Side-chain swaps in a minibinder against a Rhodobacterales metallophosphoesterase

The target is a metallophosphoesterase from Rhodobacterales, possibly a single domain of it.

Target sequence: MQKIVVFTDIHFVPEGETIIGLDPAARFAQGLAHAQKHHPDAARIVITGDLTHHGTDPEYRRLQAALADVQIPVSLMLGNHDRRGPFRSVFTDAPQTPEGFV

Starting binder sequence: SLLDRLIRAAVEMARIVRETIRELSGGDDELFAAGMIAVNLYAARRGNGPFVIDEDLVEEILTPEKRQAIREFAREAYEEFKREQ

This is the structural model for those sequences.
């Protein structure tokens, strides 16, 4: 049995910022912990864009840190707020797919 | 492959959720982003919500019934977020 876990529009912001009082990184970490606890056997965690709110290098570095210890394979897809340049500068080995970068 | 089909279903599910939250947030970009952040946590905590896609679900996700269920799930998550404001 194959299954995937999906997050969408996680909207990471730079450290110290919030969106309407929410800390995206903290909320994502809580969601990620729940997903790994309940679905450790998932084939993939797929995160569709927008990954970041401003499309900046610090936001992508913050996302990279949040994913550092995740054991389940992760696929990232960019959305309208994301920017390919800053993304690729941080995730240098990220594979490209027809769905993953538009 | 099955994985490719699962990923395509995930993209379509994400579109439905995004459209629902966009409507509820009334075009406010910050409220939209906050709503989506809240939906992700709500879905993850449920453990078996529409944000987990498996082989059995992949064929159902495009039916009118499942699409409506995804919209209702997103609305429930958004309303919980709003109550916490």
């Amino acid at each position: 049995m194959q299954k995937i876990v999906v997050f969408t529009d996680i909207h990471f912001v730079p450290e110290g910022e919030t969106i309407i009082g929410l800390d995206p990184a903290a909320r994502f970490a809580q969601g990620l912990a729940h997903a790994q606890k309940h679905h450790p056997d998932a084939a993939r965690i797929v995160i569709t864009g927008d990954l970041t709110h401003h499309g900046t290098d610090p936001e992508y570095r913050r996302l990279q840190a949040a994913l550092a210890d995740v054991q389940i394979p992760v696929s990232l897809m960019l959305g309208n707020h994301d920017r390919r340049g800053p993304f690729r500068s941080v995730f240098t080995d990220a594979p490209q797919t027809p769905e993953g970068f538009v | 492959s099955l994985l490719d089909r699962l990923i395509r279903a995930a993209v379509e599910m994400a579109r439905i959720v995004r459209e629902t939250i966009r409507e509820l947030s009334g075009g406010d970009d910050e409220l939209f982003a906050a709503g989506m952040i809240a939906v992700n946590l709500y879905a993850a905590r449920r453990g078996n919500g529409p944000f987990v896609i498996d082989e059995d679900l992949v064929e159902e996700i495009l039916t009118p019934e499942k699409r409506q269920a995804i919209r209702e799930f997103a609305r429930e998550a958004y309303e919980e977020f709003k109550r916490e404001q």

All structures and binding effects described here are computed predictions rather than measurements.

1. Following the binder swaps Ala10 to Thr, Ala34 to Ser and Gly47 to Ala, the target is predicted to be bound far worse than by the starting design. In helix 1, Thr10 keeps alanine's contact with target Val6. In helix 2, Ser34 stays against target Ile20 and adds a hydrogen bond to the Ile19 backbone. Loop residue 47 loses its backbone hydrogen bond to target His39, and helix 1 gives up contacts with target Thr8 and Arg44. These scattered losses may outweigh the new bond.

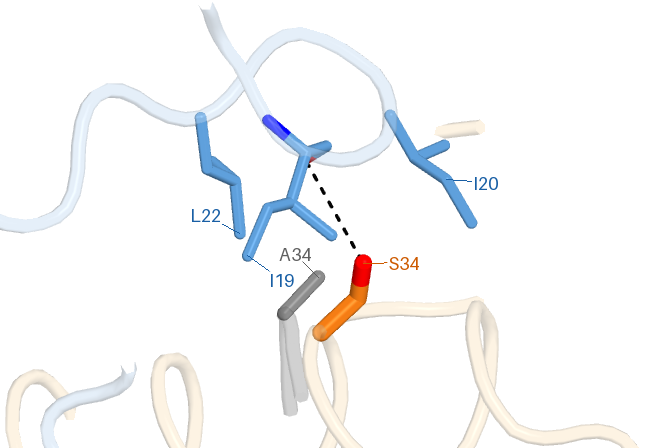
Ala34 to Ser, with the old side chain in gray, the new one in orange and target Ile19, Ile20 and Leu22 in blue. Only one of the repeated predictions is pictured each time, with dashes for its possible hydrogen bonds; the discussion ignores those that don't recur across predictions.

2. The design with Arg18 to Ile and Ala34 to Ser shows reduced predicted binding. Arg18, in helix 1, forms a salt bridge with target Asp9 and hydrogen bonds to Thr8 and the Gly49 backbone, whereas isoleucine only rests against Asp9. Ser34 still meets target Ile20. Serine recurs in both designs so far and may suit this hydrophobic spot poorly, but is never tested alone.

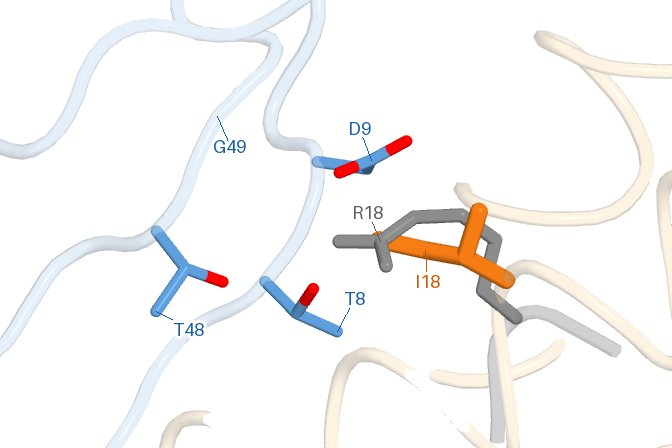
Arg18 to Ile, with target Thr8, Asp9, Thr48 and Gly49.

3. Here Ile7 to Leu, Leu31 to Met and Ala34 to Glu are examined. Predicted binding is diminished. Leu7, in helix 1, settles against target Val46 and Glu99, while Met31, like leucine, only grazes target Ile20. Glu34 reaches beyond Ile20 to target Ile19 and Leu22 and forms a salt bridge with Arg27. Placing a charge among hydrophobic side chains may cost more than that bridge returns.

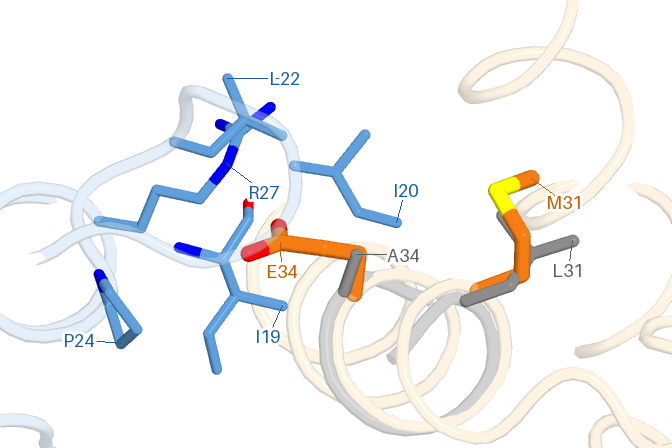
Ala34 to Glu and Leu31 to Met, with target Ile19, Ile20, Leu22 and Arg27.

4. The design with Arg8 to Gln and Ile37 to Leu is predicted to bind about as well as the start, which remains the best design so far. Binder position 8 makes no lasting contact in either form. In helix 2, Leu37 keeps target Leu22 and Pro24 and trades Arg27 for Ile10, suggesting that this patch accepts either hydrophobic shape.

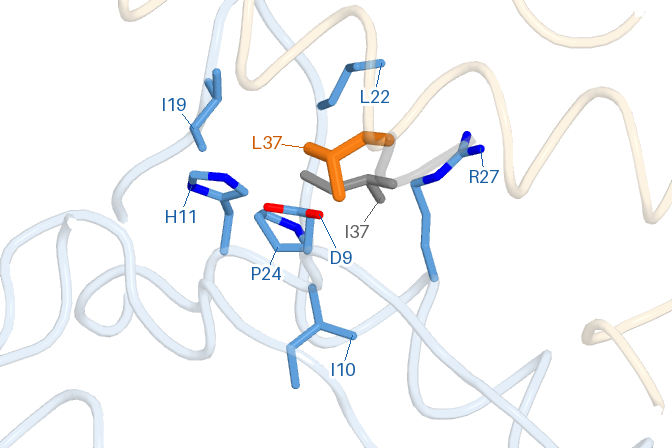
Ile37 to Leu, with target Ile10, Leu22, Pro24 and Arg27.

5. Grafting Glu30 to Trp and Asn48 to His onto the best design so far leaves its predicted grip essentially unchanged. Glu30, in helix 2, contacts target Ile20, and the larger tryptophan also covers Ile19, His53 and His54. Loop residue 48 loses its faint contact with target His39. Binder contacts with target Gly31 and His34 also lapse, perhaps offsetting the added surface.

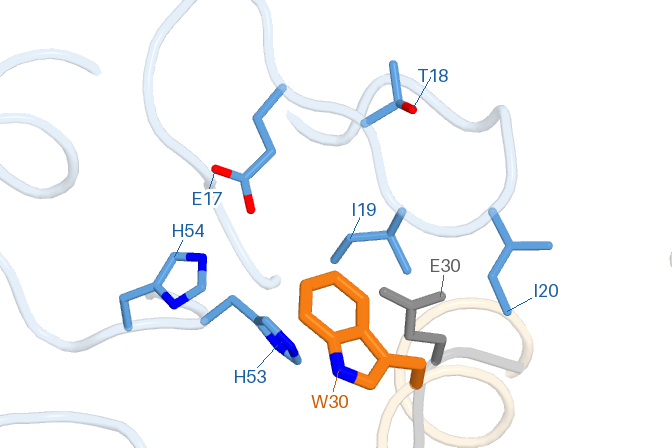
Glu30 to Trp, with target Ile19, Ile20, His53 and His54.

6. As for Glu30 to Met, Ala33 to Leu and Asn48 to Leu, the binder ends up binding worse in the model. Met30 adds target Ile19 to its Ile20 contact, and Leu48 drifts from target His39. Leu33, in helix 2, meets the same target His11 and Ile19 as alanine. Its bulk could be unwelcome, although the contacts do not explain the decline.

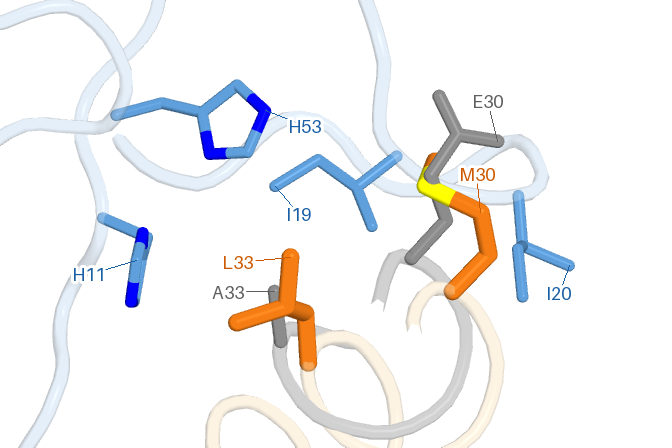
Ala33 to Leu and Glu30 to Met, with target His11, Ile19 and Ile20.

7. Following Ala14 to Leu, Asn40 to Trp and Phe51 to Leu, the target is expected to be bound about as well as before. Leu14, in helix 1, stays on target Thr8. Asn40, in helix 2, touches target Phe7 and hydrogen-bonds to the Thr8 backbone, but tryptophan merely brushes Arg27. Loop residue Leu51 keeps the backbone hydrogen bond to target Val6 and adds packing there, which may compensate.

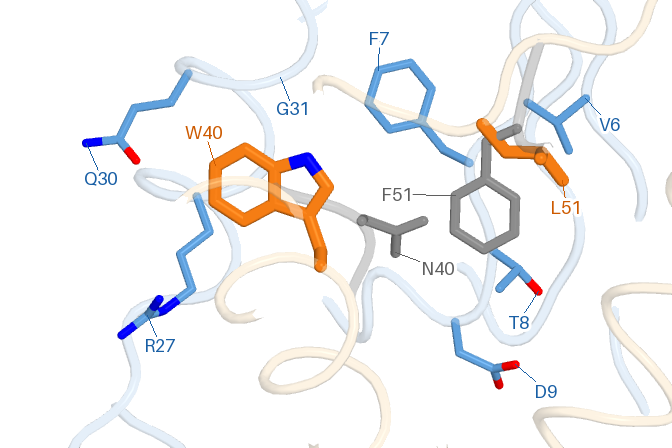
Asn40 to Trp and Phe51 to Leu, with target Val6, Phe7, Thr8 and Arg27.

8. The design with Leu3 to Tyr and Ile53 to Phe shows reduced predicted binding. Tyr3, in helix 1, stays against target Arg44 and adds a hydrogen bond to it. Phe53, in the binder's strand, retains backbone pairing with target Ile4 and lies against both Ile4 and Val6. Neighboring contacts from binder Met13 and Arg18 are lost, so the larger rings may nudge helix 1 out of place.

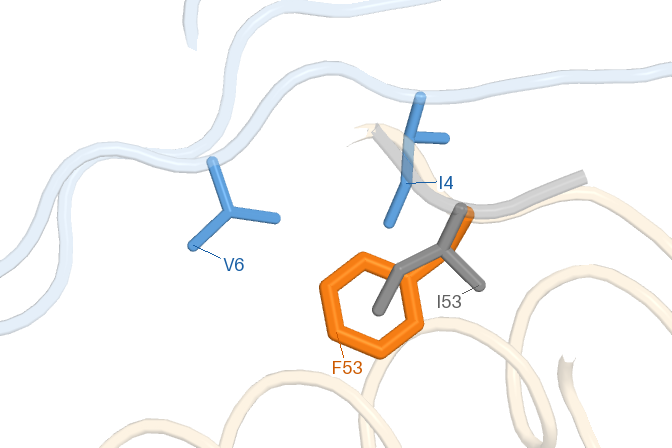
Ile53 to Phe, with target Ile4 and Val6.

9. Here Val52 to Ala and Ile53 to Glu are examined. Predicted binding is greatly diminished. Val52 lies against target Lys3 and His39, whereas alanine makes only glancing contacts. Glu53 loses both the packing on target Val6 and the backbone bond to Ile4, and binder Phe51 loses its backbone bond to Val6. Alanine and glutamate favor strands less than the branched residues they replace, which plausibly undoes the pairing.

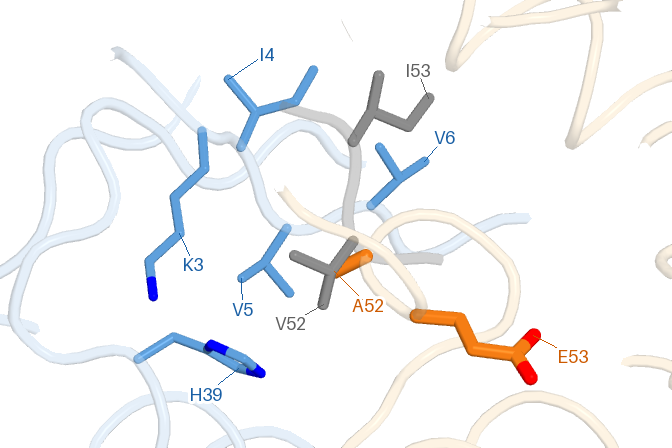
Val52 to Ala and Ile53 to Glu, with target Lys3, Ile4, Val6 and His39.

10. The design with Arg18 to Asn and Asn40 to His is predicted to bind about as well as the start, which stays in the lead. Asn18 replaces arginine's polar network with a hydrogen bond to target Asp9. His40 leans on target Thr8 without asparagine's backbone bond. Neither original side chain therefore appears essential.

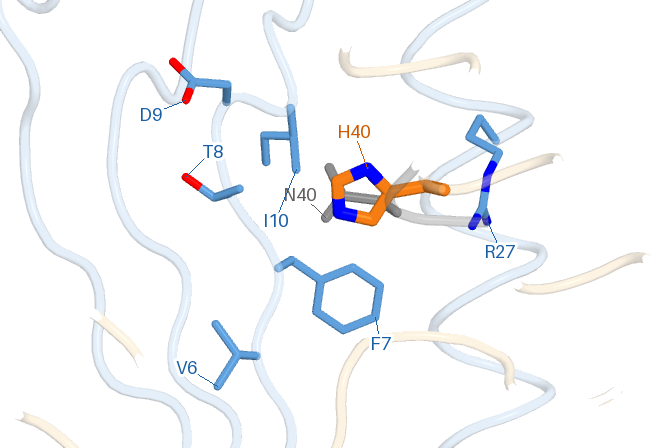
Asn40 to His, with target Phe7, Thr8 and Asp9.

11. Grafting Leu41 to Ser and Ile53 to Val onto the best design so far improves its predicted grip, and both swaps are carried forward. Leu41, in helix 2, lies against target Arg27 and Gln30, and serine hydrogen-bonds to Arg27, plausibly a better match for this polar surface. Val53 preserves the strand pairing and fits against target Ile4 and Val6, remaining hydrophobic without phenylalanine's bulk. Either swap could supply the gain.

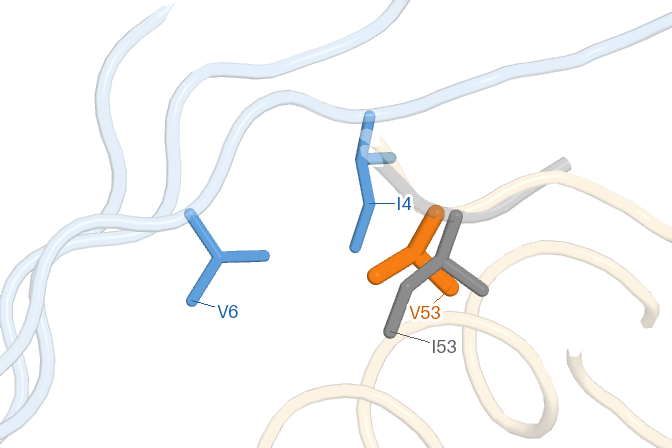
Ile53 to Val, with target Ile4 and Val6.

12. As for Met13 to Tyr and Asp54 to Thr, predicted binding ends up about the same, and neither is kept. In helix 1, Tyr13 firms up a marginal contact with target Val6. In the strand, Asp54 sits against target Lys3, while threonine only skims Gln2 and Lys3. A gain and a loss may cancel.

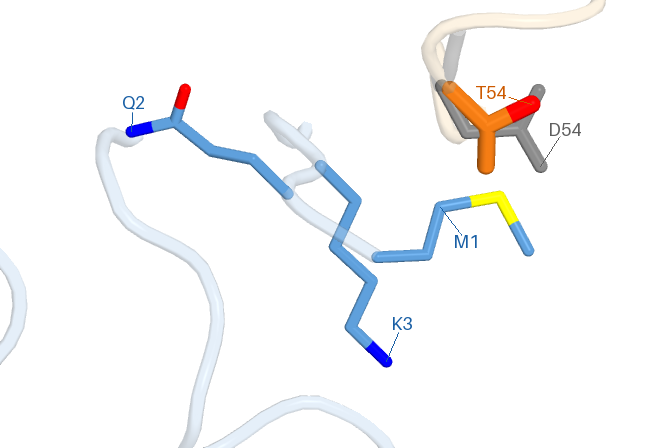
Asp54 to Thr, with target Met1, Gln2 and Lys3.

13. Following Met13 to Tyr, Glu30 to Leu and Phe51 to Asn, the target is predicted to be bound better than by design 11, and all three are retained. Tyr13 again rests on target Val6. Leu30 offers target Ile20 a hydrophobic partner in place of an acid, though tryptophan and methionine brought no gain in their designs. Asn51 keeps the backbone pairing with target Val6 and exchanges packing for a further hydrogen bond to that backbone, possibly securing the strand. No swap can be credited individually.

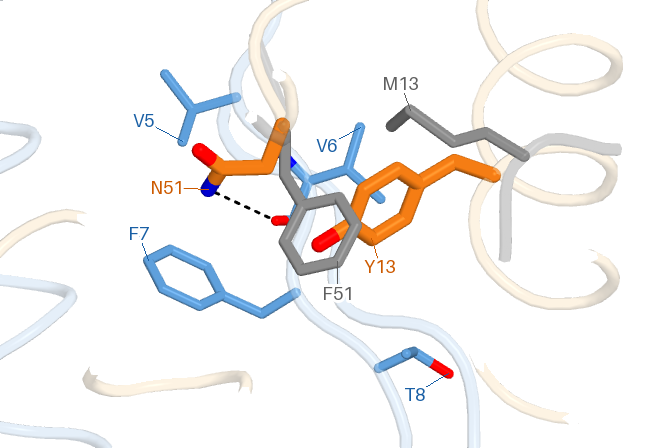
Phe51 to Asn and Met13 to Tyr, with target Val5, Val6, Phe7 and Thr8.

14. The design with Leu3 to Ile, Leu30 to Ile and Arg45 to Gln shows reduced predicted binding relative to design 13. Ile3 largely withdraws from target Arg44 and Glu99, while Ile30 keeps target Ile20. Gln45, in helix 2, removes a positive charge near target Arg27 but hardly reaches Gln30. Isoleucine's branching near the backbone may fit these helical sites less well than leucine, outweighing any relief of repulsion.

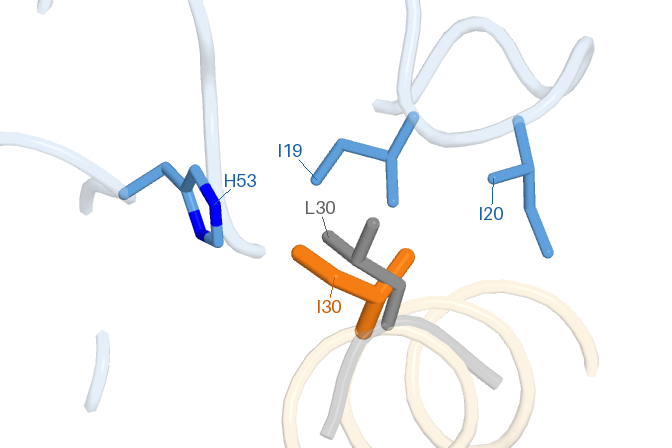
Leu30 to Ile, with target Ile19, Ile20 and His53.

15. Here Leu2 to Phe and Asn40 to His are examined. Predicted binding is diminished. Phe2, at the start of helix 1, meets target Gln2 as leucine does. His40 keeps the bond to the target Thr8 backbone, loses that to Asp9 and touches Phe7, Thr8 and Ile10. Binder Glu55 also loses its backbone pairing with target Gln2. Since histidine is tolerated in design 10, Phe2 is the likelier cause, though the backgrounds differ.

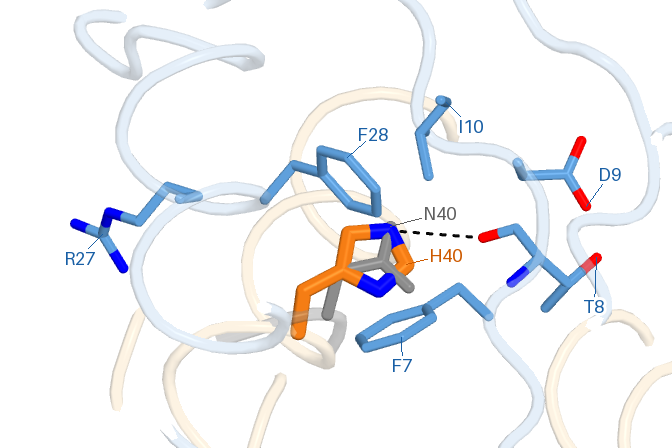
Asn40 to His, with target Phe7, Thr8, Asp9 and Ile10.

16. The design with Leu6 to Tyr, Arg18 to Ala and Leu31 to Ile is predicted to bind about as well as design 13, which remains the best design so far. Tyr6, in helix 1, keeps target Ile4, reaches Ala43 and hydrogen-bonds to Gln2. Ala18 abandons the salt bridge with target Asp9, and Ile31 eases away from target Ile20. The bridge again looks dispensable, although tyrosine may be compensating.

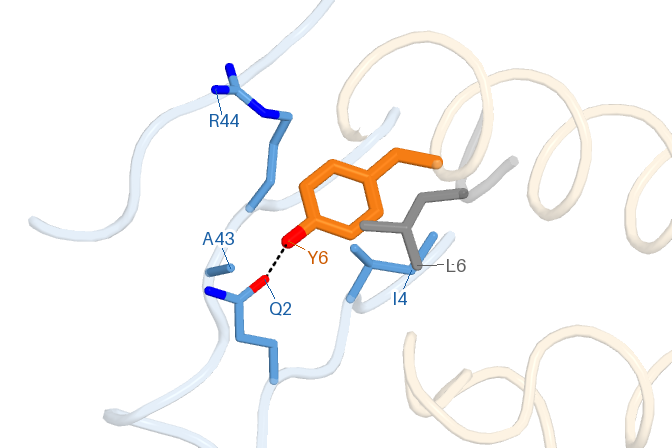
Leu6 to Tyr, with target Gln2, Ile4 and Ala43.

17. Grafting Ala38 to Trp and Glu55 to Gln onto the best design so far loosens its predicted grip. Trp38, in helix 2, turns light contacts with target Leu22 and Arg27 into close ones. Glu55, just past the strand, hydrogen-bonds to the backbone of target Met1 and Gln2, whereas glutamine only rests against Met1. Binder Asp54 also leaves target Lys3, suggesting that this end of the pairing frays.

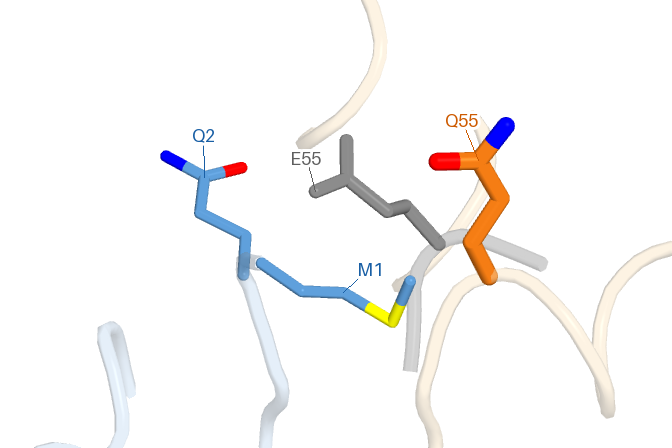
Glu55 to Gln, with target Met1 and Gln2.

18. As for Met36 to Thr and Ile61 to Gly, the binder ends up with better predicted binding, and both swaps are kept. Thr36, in helix 2, retains methionine's contact with target Asp9 and adds a hydrogen bond to its backbone. That bond is a plausible source of the gain, but loop position 61, which lacks lasting target contact in either form, could act indirectly.

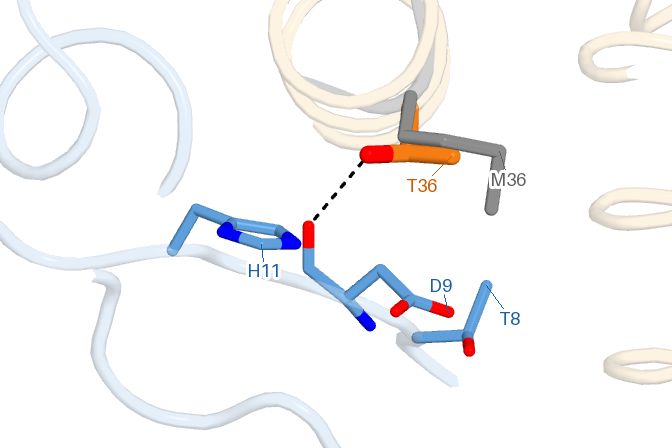
Met36 to Thr, with target Thr8, Asp9 and His11.

Design 18 is the best overall, with a confidently modelled interface and far better predicted binding than the start. It carries Met13 to Tyr, Glu30 to Leu, Met36 to Thr, Leu41 to Ser, Phe51 to Asn, Ile53 to Val and Ile61 to Gly.

Final binder sequence: SLLDRLIRAAVEYARIVRETIRELSGGDDLLFAAGTIAVNSYAARRGNGPNVVDEDLVEEGLTPEKRQAIREFAREAYEEFKREQ

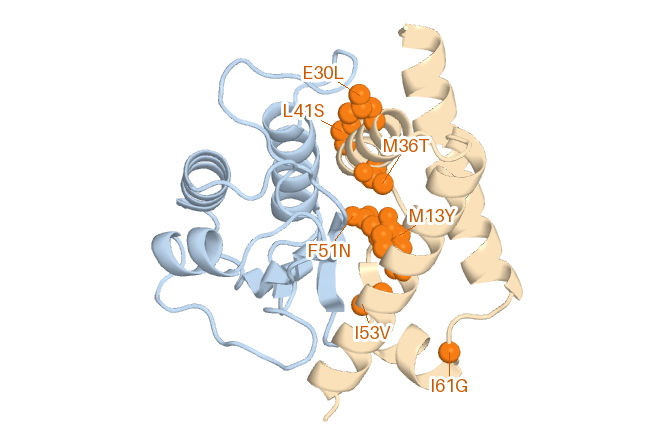
The final complex, with the target in pale blue, the binder in pale orange and side chains that differ from the start as orange spheres.

The predictions favor a binder whose residues 51 to 55 pair with the backbone of target Gln2, Ile4 and Val6. The preferred set is asparagine at 51, compact branched hydrophobic residues at 52 and 53, and acids at 54 and 55. Alongside, helix 1 covers the same target strand with Leu2, Leu6, Ala10, Tyr13 and Ala14. Binder Arg18 bridges to target Asp9 but appears replaceable.

On helix 2, the predictions favor binder Leu30, Ala33, Ala34 and Ile37 against the target's hydrophobic loop at Ile19, Ile20 and Leu22. Small hydrogen-bonding side chains suit the polar sites: binder Thr36 and Asn40 at the backbone of target Asp9 and Thr8, and binder Ser41 at target Arg27.

With the caveat that swaps are only tested in combination, the predictions argue most strongly against disrupting the strand, as alanine at 52 with glutamate at 53 does. They also disfavor serine or glutamate at 34, replacing Leu3 or Glu55, and added bulk at 2, 33, 38 or 53. Across this surface, a larger side chain that touches more of the target does not by itself improve predicted binding.